Changing a nanobody's side chains against a hydrolase

The target was a hydrolase, or possibly one domain of it. Its site combined an accessible strand with a neighbouring helix that bore both hydrophobic and charged side chains.

Target sequence: MIYCFDIDGTICTLTFNSSYEKAQPFPEMLKKINSLYDEGHRIIFFTARGCTSGIDHTDLTLRQLEEWGVKYHELIMNRKPHYDLLVDDKAINVEDFKRATGLK

Starting nanobody sequence: QVQLQESGGGLEQPGGSLRLSCATSGVFLYVEAMGWYRQAPGKQRELVATFRSSSSIRYADFVEGRFTISRDNAKNTVYLQMNGLRPEDTAVYYCHALLRLSEGQVFRHYWGQGTQVTVSS

Residues are numbered sequentially along each chain, rather than by an antibody scheme. All structures and effects on binding described here came from computation, not from measurement.

At the start, the nanobody's CDR3 loop ran alongside the target's His73 to Met77, joined to that stretch by backbone hydrogen bonds. From CDR2, its Arg52 reached the target's helix at Glu66. Every change below was made in the nanobody.

1. With p.Gln105Trp, predicted binding was stronger. In CDR3, Gln105 had made a backbone hydrogen bond with the target's Met77 and had both touched and hydrogen-bonded to its Arg79. Tryptophan kept the backbone bond and the Arg79 contact, although the hydrogen bond to Arg79 went and the nanobody's Val106 eased off target Ile76. A broad aromatic ring may suit an arginine neighbour better than a flexible amide does. This mutant became the running best.

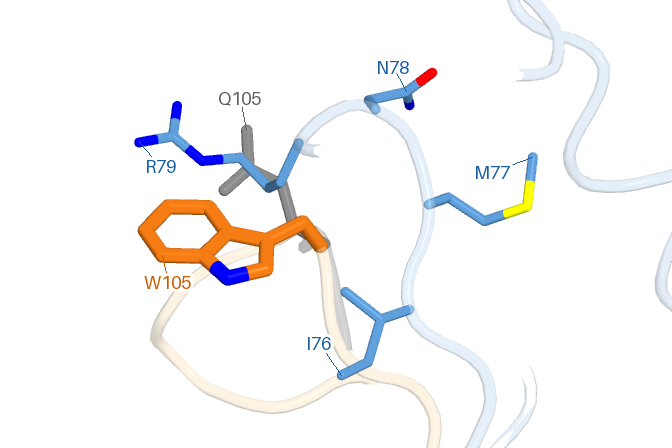
The p.Gln105Trp change beside target Met77 and Arg79, with the old side chain gray, the new one orange and target residues blue. In every panel, a dashed line is a polar contact in that particular model; only those that persist from model to model count as bonds in the text.

2. The CDR2 change p.Arg52Phe weakened predicted binding. Arginine had formed a salt bridge with the target's Glu66, which phenylalanine only grazed. A charge pair was apparently surrendered with little in return, and Arg52 stayed.

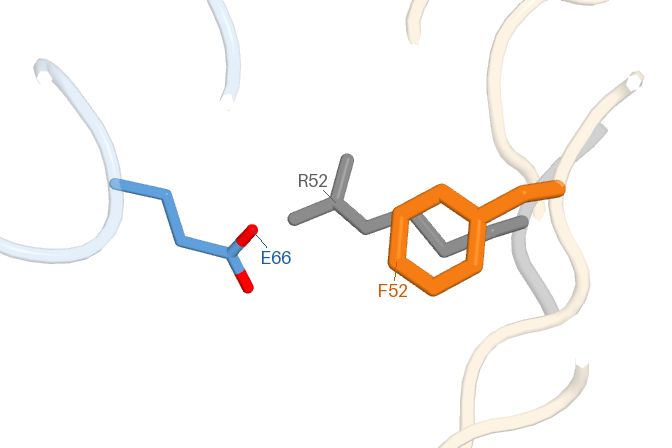
The p.Arg52Phe change near target Glu66.

3. Predicted binding grew stronger with p.Val106Ile/p.His109Glu, both in CDR3. Isoleucine, like valine, merely brushed the target's Glu74, Leu75 and Ile76. Glu109 kept histidine's backbone bond with target His73 but moved its side-chain contact and hydrogen bond from Tyr72 to Tyr37, whose hydroxyl is a natural partner for a carboxylate. The nanobody's Arg52, Leu98 and Phe107 also settled against Glu66, Tyr72 and Leu75, respectively. Neither change could be credited alone, and both entered the running best.

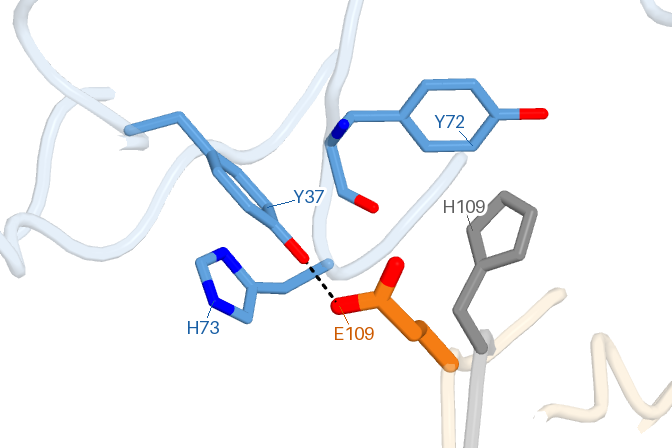
The p.His109Glu change among target Tyr37, Tyr72 and His73.

4. For p.Phe107Tyr/p.Arg108Asn, predicted binding was far weaker, and the mutant could not be placed reliably. In CDR3, Phe107 had rested against the target's Thr58, Leu62 and Leu75, while Arg108 had formed a salt bridge with its Glu74. Adding a hydroxyl near the leucines or removing the charge could each have contributed.

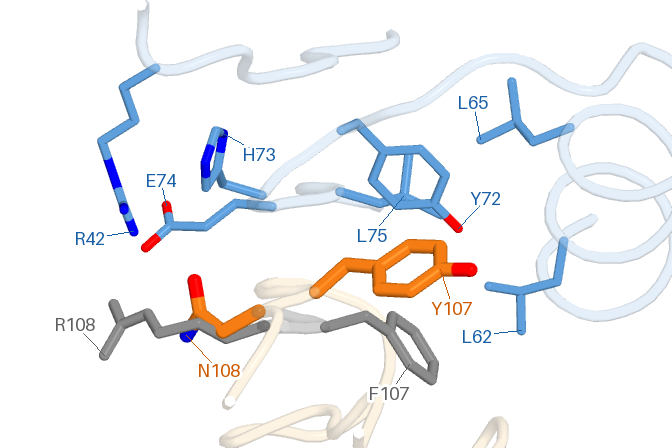
The p.Phe107Tyr/p.Arg108Asn changes, overlaid on the earlier pose, near target Leu62, Glu74 and Leu75.

5. The pair p.Trp105Asn/p.Glu109His gave weaker predicted binding. Asparagine retained the backbone bond to target Met77 and still touched Arg79, though with a much smaller side chain. Histidine turned from target Tyr37 back to Tyr72, and the nanobody's Leu98 lost its own Tyr72 contact. A new salt bridge from nanobody Arg58 to target Glu66 evidently did not compensate, so Trp105 and Glu109 stayed.

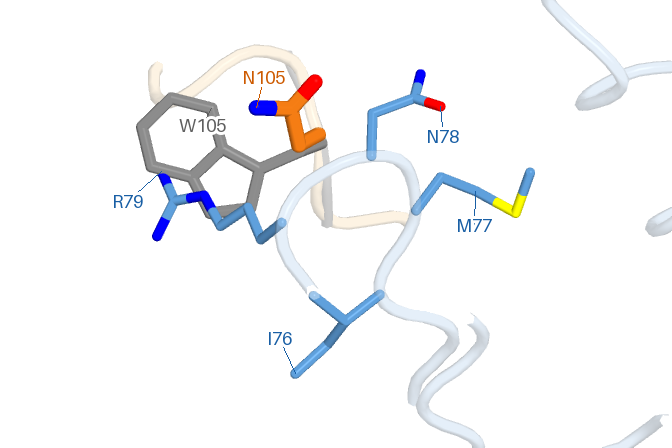
The p.Trp105Asn change beside target Met77 and Arg79.

6. Made in the newer running best, p.Arg52Phe left predicted binding far weaker. The ring did lie against the target's Glu66, but the salt bridge was gone and the nanobody shifted position. In this setting, the charge pair seemed to help hold the pose.

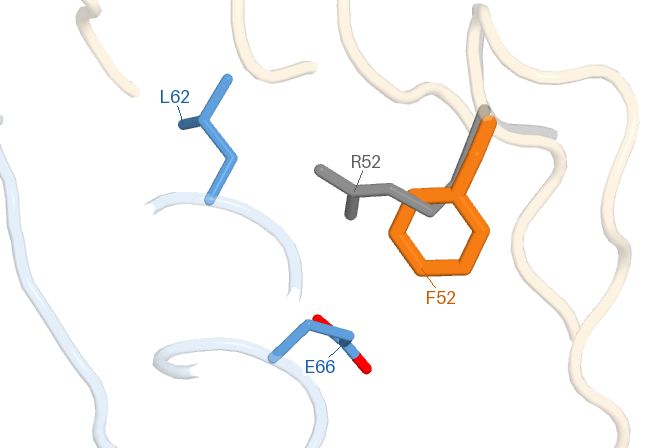
The p.Arg52Phe change near target Leu62 and Glu66.

7. Combining p.Arg52Phe/p.Trp105Asn also made predicted binding far weaker, with no dependable pose. The mutant lacked both the arginine that had paired with target Glu66 and the large ring beside target Arg79. The first change had been costly by itself, so asparagine's share was unclear.

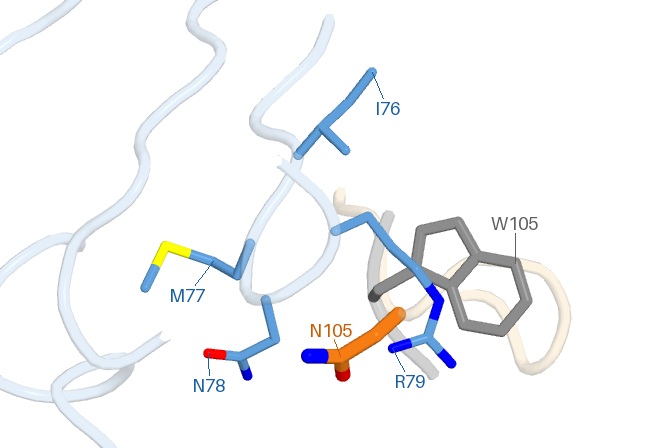
The p.Trp105Asn change, overlaid on the earlier pose, near target Met77 and Arg79.

8. With p.Arg108Trp/p.Glu109Asp, predicted binding was far weaker and the arrangement of the complex uncertain. Tryptophan could not replace the salt bridge to target Glu74, and aspartate, one carbon shorter than glutamate, may have fallen short of target Tyr37.

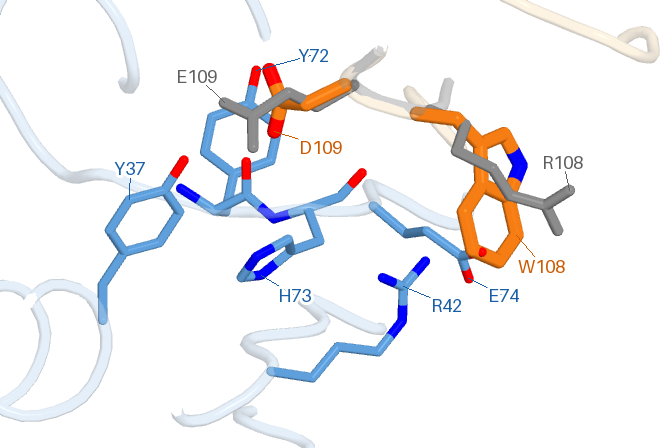
The p.Arg108Trp/p.Glu109Asp changes, overlaid on the earlier pose, near target Tyr37, Arg42 and Glu74.

9. On its own, p.Arg108Phe produced far weaker predicted binding and no trustworthy pose. Arg108 had sat near a like charge, the target's Arg42, so a neutral ring would have relieved some repulsion. This single change suggested that pairing with target Glu74 mattered much more.

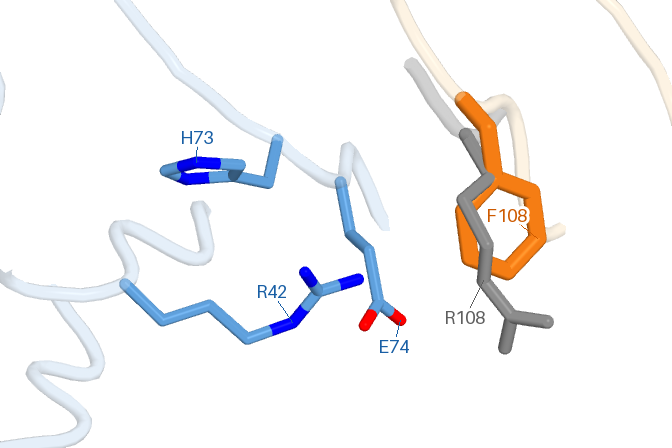
The p.Arg108Phe change near target Arg42, His73 and Glu74.

10. Predicted binding was weaker with p.Phe107Leu. Leucine preserved the backbone bond to target Leu75 and the contacts with Leu62 and Leu75, but did not reach Thr58. Elsewhere, the nanobody's Arg52 and Ser54 gained polar bonds to target Asp59, while its Leu98 moved from Tyr72 to Leu62. Hydrophobic character seemed enough to keep the loop in place without matching the ring's fit.

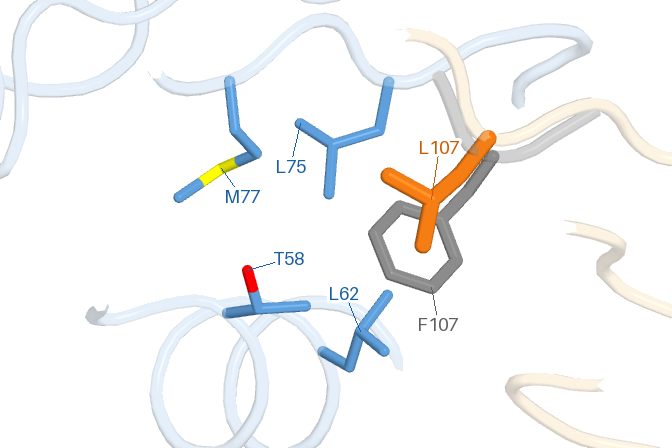
The p.Phe107Leu change among target Thr58, Leu62, Leu75 and Met77.

11. The mutant p.Arg52His/p.Arg108Glu had far weaker predicted binding and could not be positioned with confidence. Both arginines had paired with target glutamates. Histidine, shorter and mostly neutral, was probably a poor substitute opposite Glu66, and Glu108 would have brought a like charge to Glu74.

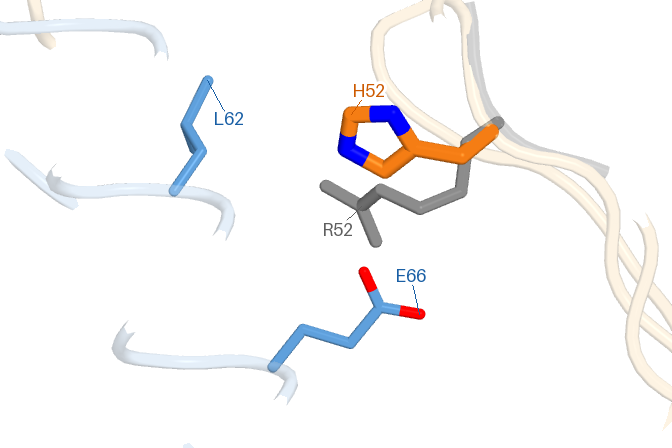
The p.Arg52His change, overlaid on the earlier pose, near target Leu62 and Glu66.

12. After p.Phe107Gln, predicted binding was far weaker, and no clear pose emerged. Phenylalanine had covered the target's Leu62 and Leu75. An amide there would probably give up water without finding hydrogen-bond partners on those side chains.

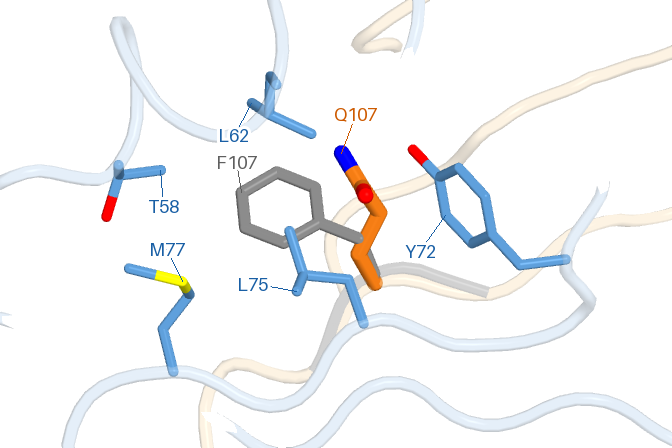
The p.Phe107Gln change, overlaid on the earlier pose, near target Thr58, Leu62 and Leu75.

13. Tested singly, p.Phe107Tyr weakened predicted binding. Tyrosine still met the target's Thr58 and Leu62 and kept the backbone bond to Leu75, but no longer nestled against that leucine. The hydroxyl may have displaced the ring. The loss was milder than in mutant 4, implicating the removal of Arg108 there.

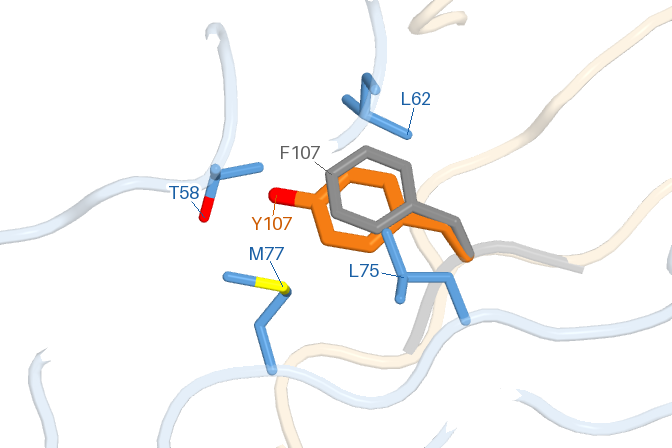
The p.Phe107Tyr change among target Thr58, Leu62, Leu75 and Met77.

14. Far weaker predicted binding followed p.Ile106Arg/p.Phe107Asp, and the pose was unresolved. Ile106 had made only glancing contact with the target's strand, whereas Phe107 had lain on its two leucines. A carboxylate on that hydrophobic patch was the likelier cause, although the changes were not separated.

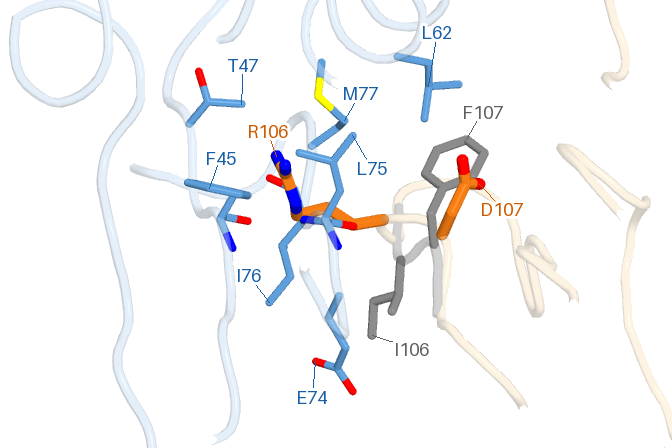
The p.Ile106Arg/p.Phe107Asp changes, overlaid on the earlier pose, near target Leu62, Glu74, Leu75 and Ile76.

15. With p.Arg108Thr/p.Glu109Asp, predicted binding was again far weaker, without a reliable placement. Threonine generally suits strands, but had no charge to offer target Glu74. Since Arg108 was lost too, the effect of shortening the acid facing target Tyr37 remained unknown.

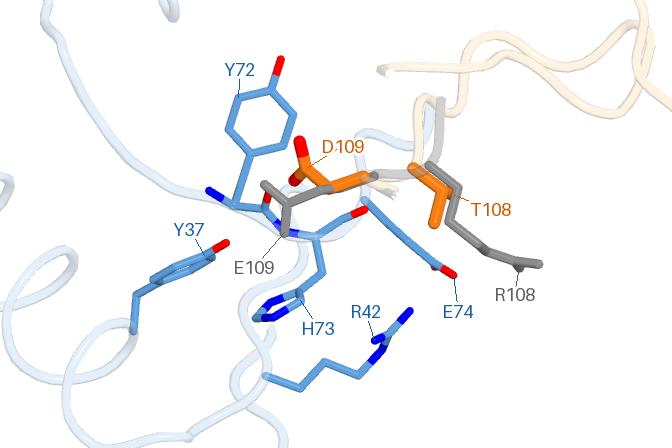
The p.Arg108Thr/p.Glu109Asp changes, overlaid on the earlier pose, near target Tyr37, His73 and Glu74.

16. The combination p.Ser56Gly/p.Phe107Leu led to weaker predicted binding. Neither serine nor glycine at this CDR2 position touched the target consistently. Leu107 again held target Leu62 and Leu75 but missed Thr58, and the nanobody's Leu98 left target Tyr72. The result resembled that of leucine alone.

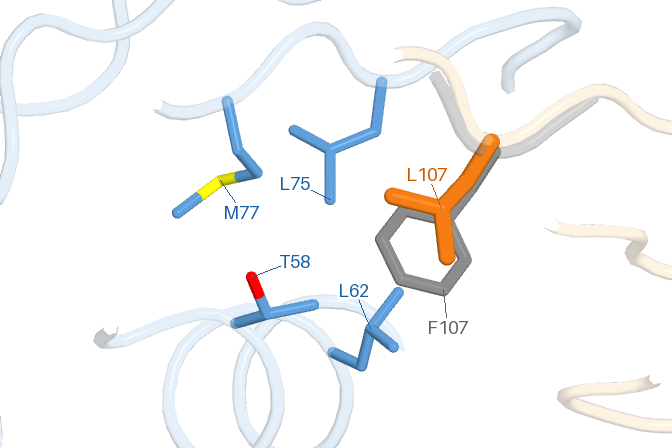
The p.Phe107Leu change beside target Thr58, Leu62, Leu75 and Met77.

17. With p.Arg52Phe/p.Phe107Ile, predicted binding was far stronger. Phe52 gave up the salt bridge but now spread across the target's Leu62, Arg63 and Glu66. Ile107 lost the Thr58 contact while keeping Leu62, Leu75 and the backbone bond. Target Glu66 also gained contacts with the nanobody's framework Leu47 and CDR2 Thr50, the latter including a hydrogen bond.

Because Phe52 alone had been unfavorable, the two changes appeared to cooperate: a smaller residue at 107 may have let the new ring settle on the helix. Isoleucine was never tested alone, and its direct partners matched leucine's, so its own contacts did not explain the gain. Both changes passed into the running best.

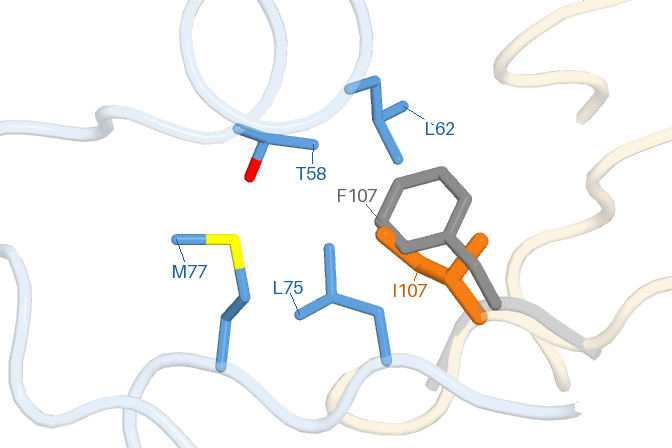
The p.Phe107Ile change among target Thr58, Leu62, Leu75 and Met77.

18. In that background, p.Phe52Gly made predicted binding far weaker. Glycine had no lasting contact with the target, leaving Leu62, Arg63 and Glu66 without the ring, and the nanobody's Leu47 and Thr50 lost their hold on Glu66. Phe52 thus seemed to support its neighbours' contacts as well as its own, and it was retained.

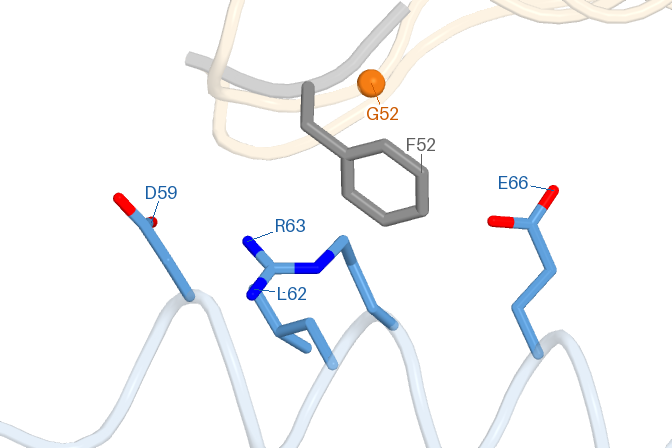
The p.Phe52Gly change near target Asp59, Leu62, Arg63 and Glu66.

The best design overall was mutant 17, carrying p.Arg52Phe/p.Gln105Trp/p.Val106Ile/p.Phe107Ile/p.His109Glu. Its interface was modelled with confidence, and its predicted binding was far stronger than that of the starting nanobody.

Final nanobody sequence: QVQLQESGGGLEQPGGSLRLSCATSGVFLYVEAMGWYRQAPGKQRELVATFFSSSSIRYADFVEGRFTISRDNAKNTVYLQMNGLRPEDTAVYYCHALLRLSEGWIIREYWGQGTQVTVSS

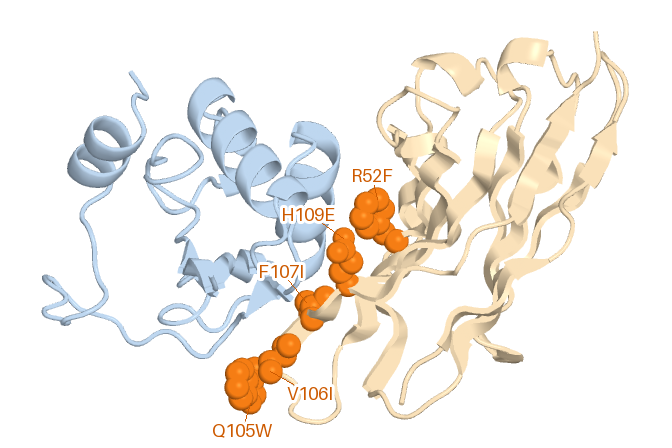
The whole final complex, with the target pale blue, the nanobody pale orange and side chains that differ from the start as orange spheres.

Against this target, the predictions favored a CDR3 backbone bonded to the target's His73, Leu75 and Met77. Along that loop, they favored tryptophan at 105 beside target Arg79, a hydrophobic side chain at 107 against Leu62 and Leu75, and arginine at 108 opposite Glu74. Glutamate at 109, reaching target Tyr37, and isoleucine at 106 were supported only as a pair.

On the helix, the predictions favored Phe52 together with Ile107, with the nanobody's Thr50 and Arg58 supplying a hydrogen bond and a salt bridge to target Glu66. They argued against polar or charged residues at 107, any tested replacement of Arg108, glycine at 52, and phenylalanine at 52 while 107 remained phenylalanine.